Side-chain chemistry at a nanobody interface with a universal stress protein

The site considered here, on a universal stress protein from Paenibacillus, poses a mixed chemical problem. A helix bearing charged side chains runs into a loop of mostly small or nonpolar residues, so a binder must accommodate charge, cover hydrophobic surface and find hydrogen-bond partners for exposed backbone. Every structure and binding effect described here is predicted by computation, not measured.

Target sequence: MLFTNILVAFDGSEPSSKALDKAIAFCREDASVKLHVLHIMNLRTMIIGEAMITPPANYEADLMKEAEEIAEEANRRTAGLPNAQAAVVYQGPPAKTILEYAKEQGCDLIVIGNRGHSGFTEMMLGSVSHNVAQHSPIPVLIVK

Starting nanobody: EVQLVESGGGLVQAGGSLRLSCVASGITVSNRWIAWYRQPPGNERDWVATIGGRSLEYADSVKGRFTVSRDNAKNTLYLQMNSLEPEDTATYYCWDKRTQIWGQGTLVTVSS

Predicted complex (target, then binder):
């Protein structure tokens, strides 16, 4: 077998869903393959307009709820796979967190989507995908 | 230490019903992703159903006949099995998706 311990970064976007589908296919072909699904909460959206603003009172709760819904989707899609662990949610810079989690879990492949936007910039990698591919010490499969 | 203990298996006539229990210790079952699997004699382990957060997922072969539920106060999951068929004969296991720990299993035999 080529890979035994796979990490998928998942954010619920169509590119990340395609990445998850590909990782699921690996797990269905070989039951000895382990799958980790990681979602990373983005807390960097609190500078808007001309000034730094105090987050709305419910900001953290809304982000947690959204992250829980994304993890819920991943868990539902892997519900019949005994080699897929429950999705985890971390906070932090996306590319760094992906690389650190892969190292901590001993992953031998990272699977990610190429971008989260529509086709108007279809030839460019997203910043997270680019950074992970550039800095990863293990193979990275970018799924379009 | 995480432990899952199944019970409630036994011999039942085709068309009958059974309710299996999975008692957890070392984890809480509320909002946890836990699944039922079964292993027919001489065959591989097959997925039956999964309960998680707000989700209930069933294998096509058991939809409409089996229901998963949980009782958070007793830290227990249940598998209600109705309209049992001889093909449902198997050892039934519960499994925790986070820790990937299996229970020891409980045998269900459905006679024709």
């Amino acid at each position: 077998m080529l890979f035994t311990n796979i990490l998928v970064a998942f954010d619920g976007s169509e590119p990340s869903s395609k990445a998850l589908d590909k990782a699921i296919a690996f797990c269905r072909e070989d039951a000895s393959v382990k799958l980790h699904v990681l979602h990373i909460m983005n807390l960097r959206t609190m500078i808007i307009g001309e000034a730094m603003i105090t987050p709305p009172a419910n900001y953290e709760a809304d982000l947690m709820k959204e992250a829980e819904e994304i993890a819920e989707e991943a868990n539902r899609r892997t519900a019949g796979l005994p080699n897929a662990q429950a999705a985890v949610v971390y906070q932090g810079p996306p590319a760094k967190t992906i690389l650190e989690y892969a190292k901590e879990q001993g992953c031998d492949l990272i699977v990610i989507g190429n971008r989260g936007h529509s086709g108007f910039t279809e030839m460019m990698l997203g910043s997270v995908s680019h950074n992970v591919a550039q800095h990863s010490p293990i193979p990275v499969l970018i799924v379009k | 230490e995480v432990q899952l203990v199944e019970s409630g298996g036994g011999l039942v006539q085709a068309g009958g019903s059974l309710r299996l229990s999975c008692v957890a210790s070392g984890i809480t079952v509320s909002n946890r992703w836990i699944a039922w699997y079964r292993q027919p004699p001489g065959n591989e382990r097959d997925w039956v159903a999964t309960i998680g957060g707000r989700s209930l997922e069933y294998a096509d072969s058991v939809k409409g006949r089996f229901t998963v539920s949980r009782d958070n106060a007793k830290n227990t999951l249940y598998l209600q099995m109705n309209s049992l068929e001889p093909e449902d004969t198997a050892t039934y296991y519960c499994w925790d998706k986070r820790t990937q720990i299996w229970g020891q299993g409980t045998l269900v035999t459905v006679s024709s």

Numbering is sequential along each chain, not by an antibody scheme, and residues belong to the binder unless assigned to the target. Initially, W33 and CDR2 face the target helix, while Y37, W95 and W102 surround target P82 in the loop. Each candidate is made from the current lead, at first this starting design, and compared with it.

(1) W33L+R54S+Q100E replaces a tryptophan lying against target E72, N75 and R76, an arginine whose backbone hydrogen-bonds to target E72, and a glutamine bonded to the backbone of target P82. The calculation strongly disfavors this candidate and finds no reliable pose. Loss of the broad indole surface may contribute.

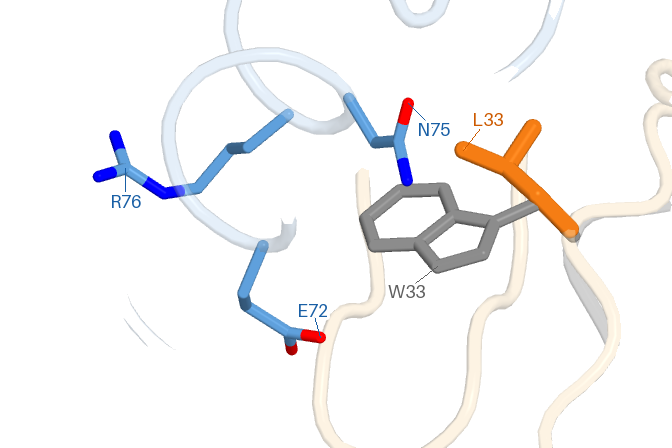
W33L overlaid on the lead's pose near target E72, N75 and R76, with the old side chain gray, the new orange and target residues blue. Dashes in these pictures mark polar contacts in a single prediction; the text counts only contacts that most of the models share.

(2) G53L+S55R+K97I alters a glycine grazing target E72, a serine hydrogen-bonded to it, and a lysine bonded to the target backbone at T78, A84 and A86. By the model, binding is far less likely, and the pose is uncertain. Isoleucine lacks the ammonium group that suits backbone carbonyls, and the enlarged CDR2 residues may crowd the helix.

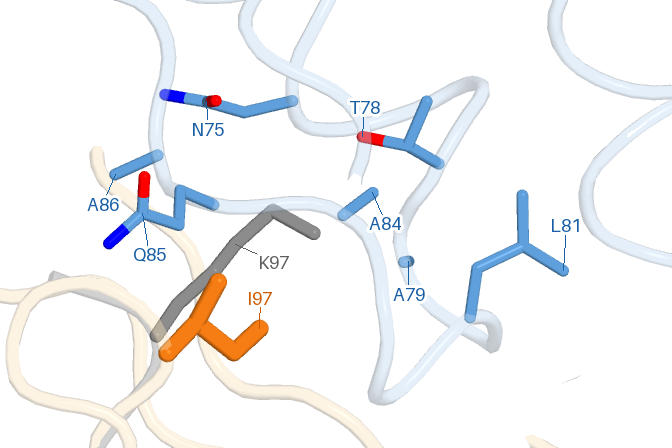
K97I overlaid on the lead's pose near target T78, A84 and A86.

(3) W33S+W95V+K97L removes the rings against the helix and target P82, together with the loop-binding lysine. The predicted likelihood of binding is about unchanged, and the current lead stays. The nanobody, however, docks differently: S33 hydrogen-bonds to target E66, and L97 meets target M46, P56 and Y59. The tie therefore says little about tolerance at the original site.

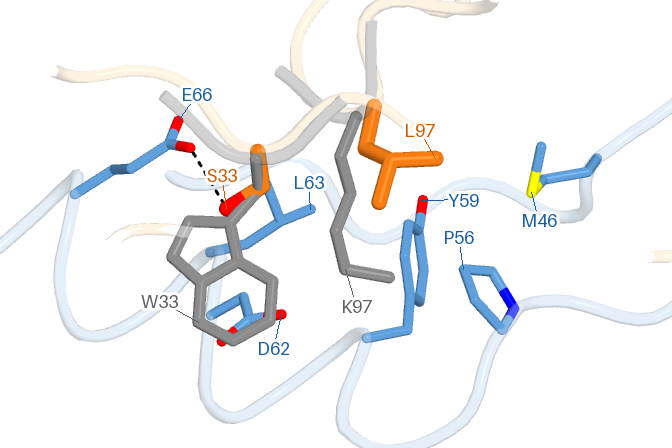
K97L and W33S near target M46, P56, Y59, D62 and E66, with the earlier binder overlaid on the candidate's pose.

(4) G53L+R54H+E57F changes two residues beside target E72 and a glutamate resting against target R76 and A79. The candidate is much less likely to bind, by the model. No dependable contacts emerge, though added bulk in CDR2 is a plausible cause.

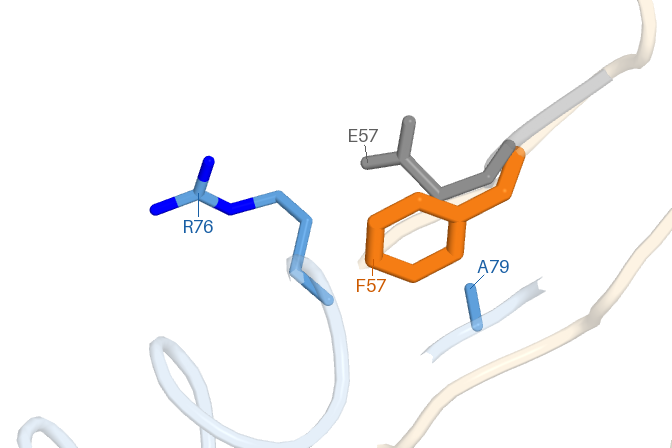
E57F overlaid on the lead's pose near target R76 and A79.

(5) W33F+K97R+R98Q shrinks the ring on the helix, exchanges the loop-binding cation, and replaces an arginine just reaching target Q85 and A86. It is heavily disfavored by the calculation, with no settled pose. Aromaticity and charge may be insufficient without the original shapes.

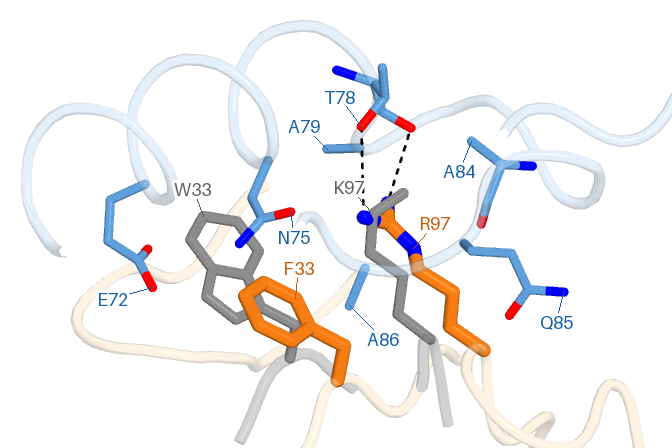
K97R and W33F with target E72, N75, T78 and A84.

(6) W33Y+S55R substitutes two residues that both contact target E72. The model makes binding far less likely and cannot place the nanobody with confidence. Tyrosine may cover the helix less well, or arginine may not fit the serine's space despite the nearby negative charge.

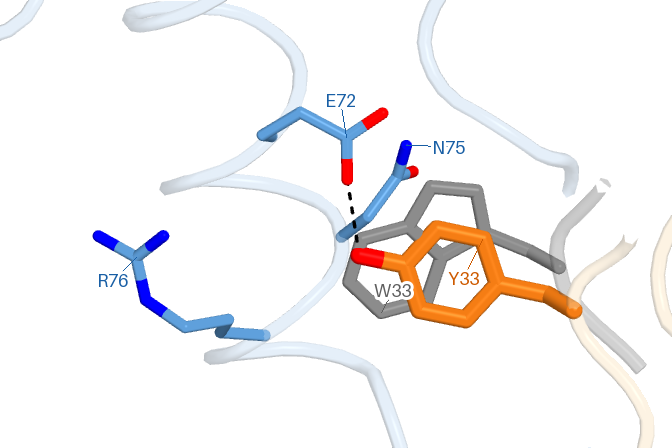
W33Y with target E72, N75 and R76.

(7) R54K+W95F changes the residue bonded through its backbone to target E72 and a ring against target P82. The calculation favors this candidate, which becomes the current lead. Both contacts persist, and S55 now touches target R76. Y37 and K97 gain hydrogen bonds to the target backbone at G80 and L81, respectively, although K97 loses some contact with target N75 and T78. The smaller ring may let the loop seat differently, but neither substitution is tested alone.

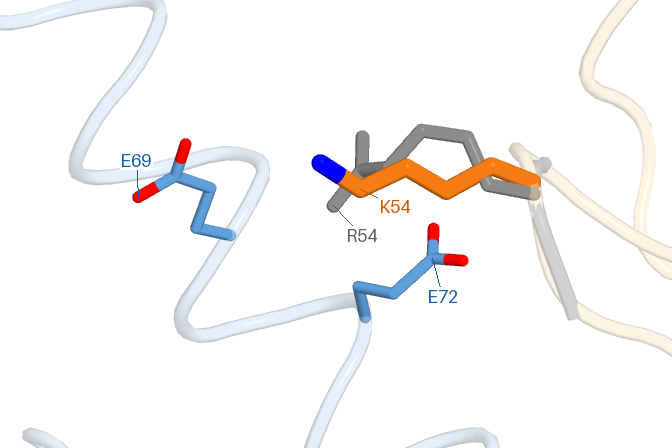
R54K with target E69 and E72.

(8) W33N+S55T+K97L replaces the indole on the helix, the serine contacting target E72 and R76, and the lysine bonded to the loop. Binding becomes much less likely, by the model, and no trustworthy pose results. Leucine's side chain donates no hydrogen bonds and asparagine covers little surface, either of which could be costly.

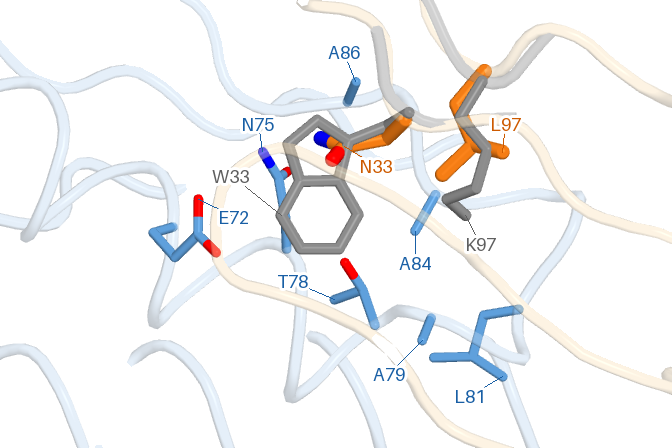
K97L and W33N overlaid on the lead's pose near target E72, N75, T78, L81 and A84.

(9) S30G+N31T+Q100L alters two CDR1 residues without persistent contacts and the glutamine that meets target P82 and Q85. This candidate is more likely to bind, by the model, and takes over as the current lead. L100 gives up the hydrogen bond to target P82 but lies against target K34 and Q85, while S55 gains a bond to target R76. Leucine plausibly suits the aliphatic stems of its polar neighbors, although CDR1 may contribute indirectly.

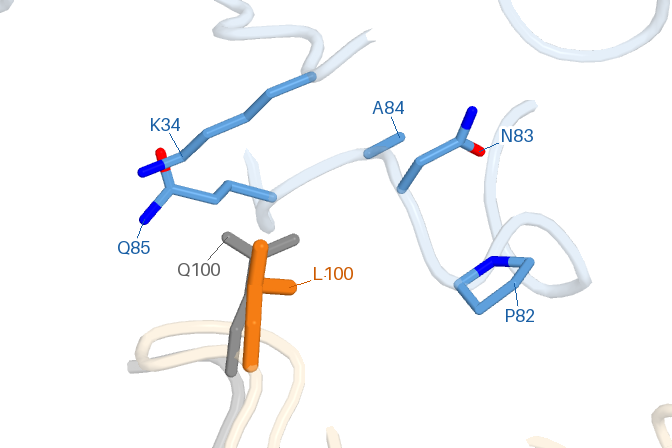
Q100L with target K34, P82 and Q85.

(10) K54R+E57L+L100Q changes the lysine by target E72, the glutamate on target R76 and A79, and the leucine on target K34 and Q85. The calculation disfavors it by a wide margin. R54 forms a salt bridge with target E72 and Q100 regains its hydrogen bond, but these positions lose their packing against target A79, K34 and Q85. Polar bonds, which compete with water, may not repay that loss.

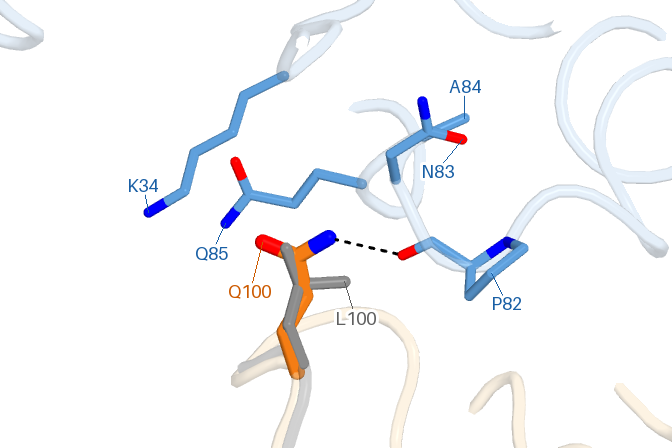
L100Q with target K34, P82 and Q85.

(11) E57F+K97M replaces the glutamate beside target R76 and the lysine bonded to the backbone of target T78, L81 and A84. By the model, the candidate is far less likely to bind, and its placement is unresolved. Methionine approximates lysine's length without its hydrogen-bond donors, which may matter, as may phenylalanine's bulk.

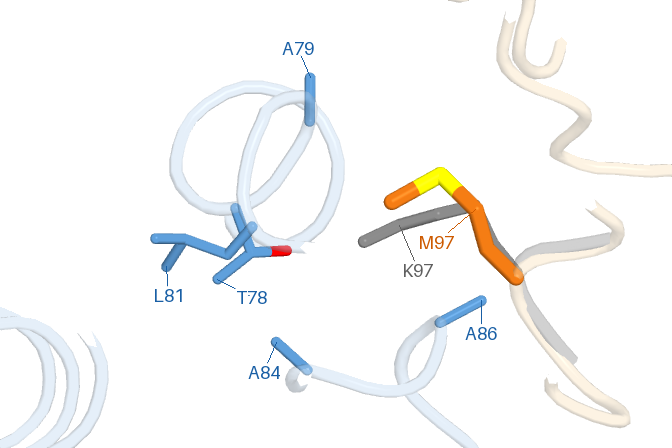
K97M overlaid on the lead's pose near target T78, L81 and A84.

(12) T28D+R98N changes a threonine with no lasting contact and an arginine that now touches target V88 and bonds through its backbone to target Q85. The calculation is essentially indifferent, so the current lead is retained. N98 keeps the bond but loses target V88, and K97 gains contact with target A79. The arginine side chain appears dispensable.

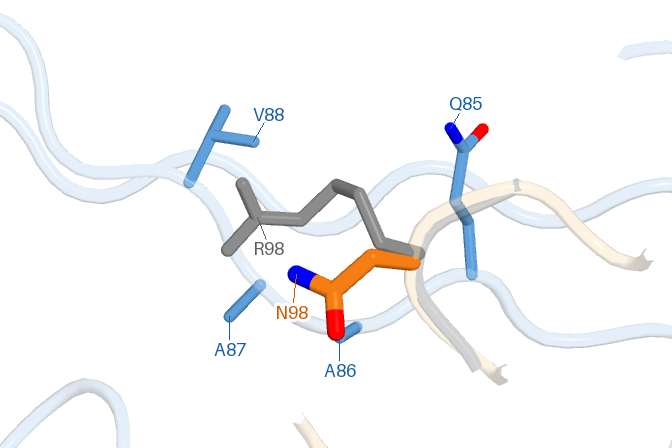
R98N with target Q85, A86 and V88.

(13) G52D+F95L substitutes a glycine at the edge of target E72 and the ring against target P82. It is strongly disfavored by the calculation, leaving no credible pose. Aspartate may repel the target glutamate, and leucine cannot offer proline an aromatic face.

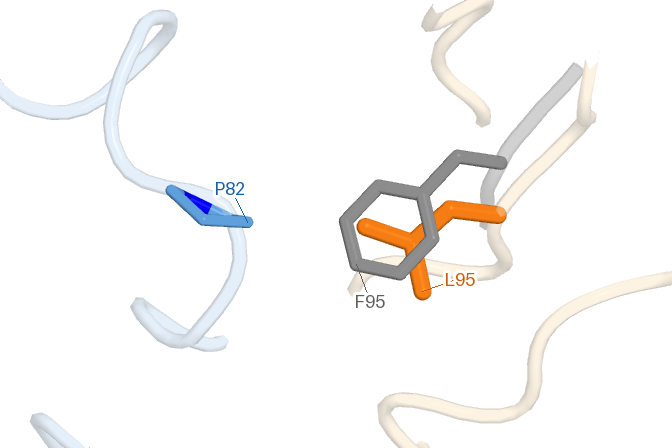
F95L with target P82.

(14) R32H+E57L+R98N alters an arginine without stable contacts, the glutamate on target R76 and A79, and the arginine by target Q85 and V88. The model finds binding more likely, making this the current lead. L57 retains contact with target R76, N98 adds target A86, and K97 reaches target A79. These modest shifts do not clearly explain the gain: R98N earlier accompanies no change and E57L a large loss, so R32H or the combination may matter.

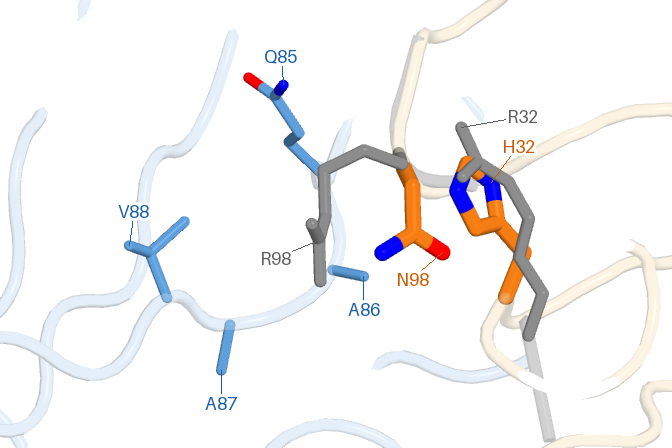
R98N and R32H, with target Q85, A86 and V88 drawn.

(15) W33F+K54R+L57F changes the indole spanning target E72, N75, R76 and A86, the lysine by target E72, and the leucine on target R76. The candidate is much less likely to bind, by the model, and lacks a well-defined pose. A smaller ring at 33 and a bulky one at 57 are both recurring suspects.

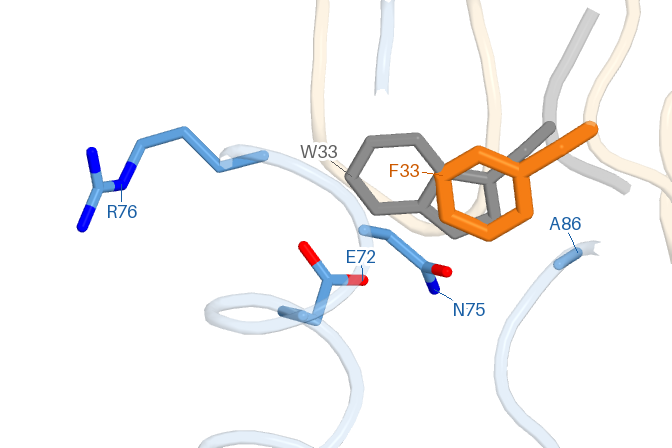
W33F with target E72, N75, R76 and A86.

(16) T50R+G52Q+S55G replaces a threonine bonded to the backbone of target A79, the glycine near target E72, and the serine bonded to target E72 and R76. The calculation sharply disfavors it and yields no reliable geometry. Losing both hydroxyls while adding bulk beside the helix is a likely explanation.

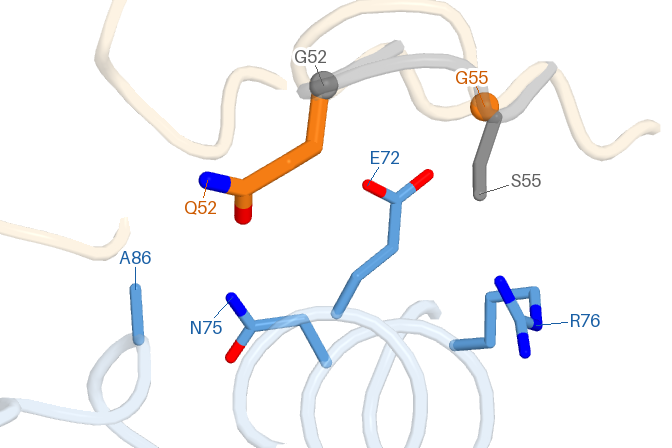
G52Q and S55G overlaid on the lead's pose near target E72, N75 and R76.

The best design is candidate 14, which carries S30G+N31T+R32H+R54K+E57L+W95F+R98N+Q100L. By the model, it is far more likely to bind than the starting nanobody, and its interface is confidently predicted.

Final sequence: EVQLVESGGGLVQAGGSLRLSCVASGITVGTHWIAWYRQPPGNERDWVATIGGKSLLYADSVKGRFTVSRDNAKNTLYLQMNSLEPEDTATYYCFDKNTLIWGQGTLVTVSS

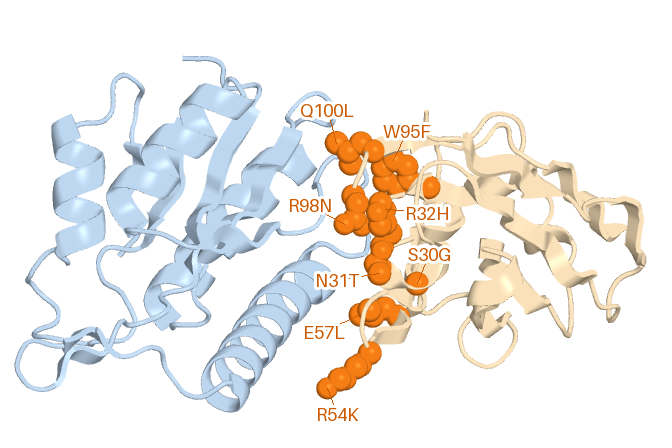
The final complex, with the target pale blue, the binder pale orange and side chains that differ from the start as orange spheres.

Because substitutions always come in groups, the preferences at single positions remain inferences. Against the target helix, the predictions favor a broad tryptophan at 33 and a small hydroxyl at 55 that reaches target E72 and R76. Along the loop, they favor lysine at 97, with Y37, W47 and T50, to hydrogen-bond to exposed backbone, and aromatic rings at 37, 95 and 102 around target P82. At the periphery, leucine is accommodated at 57 and appears useful at 100, whereas 54 and 98 bond chiefly through their backbones. The predictions argue against replacing W33 or K97, enlarging the small residues at 50, 52, 53 and 55, placing phenylalanine at 57, or trading peripheral packing for additional polar bonds.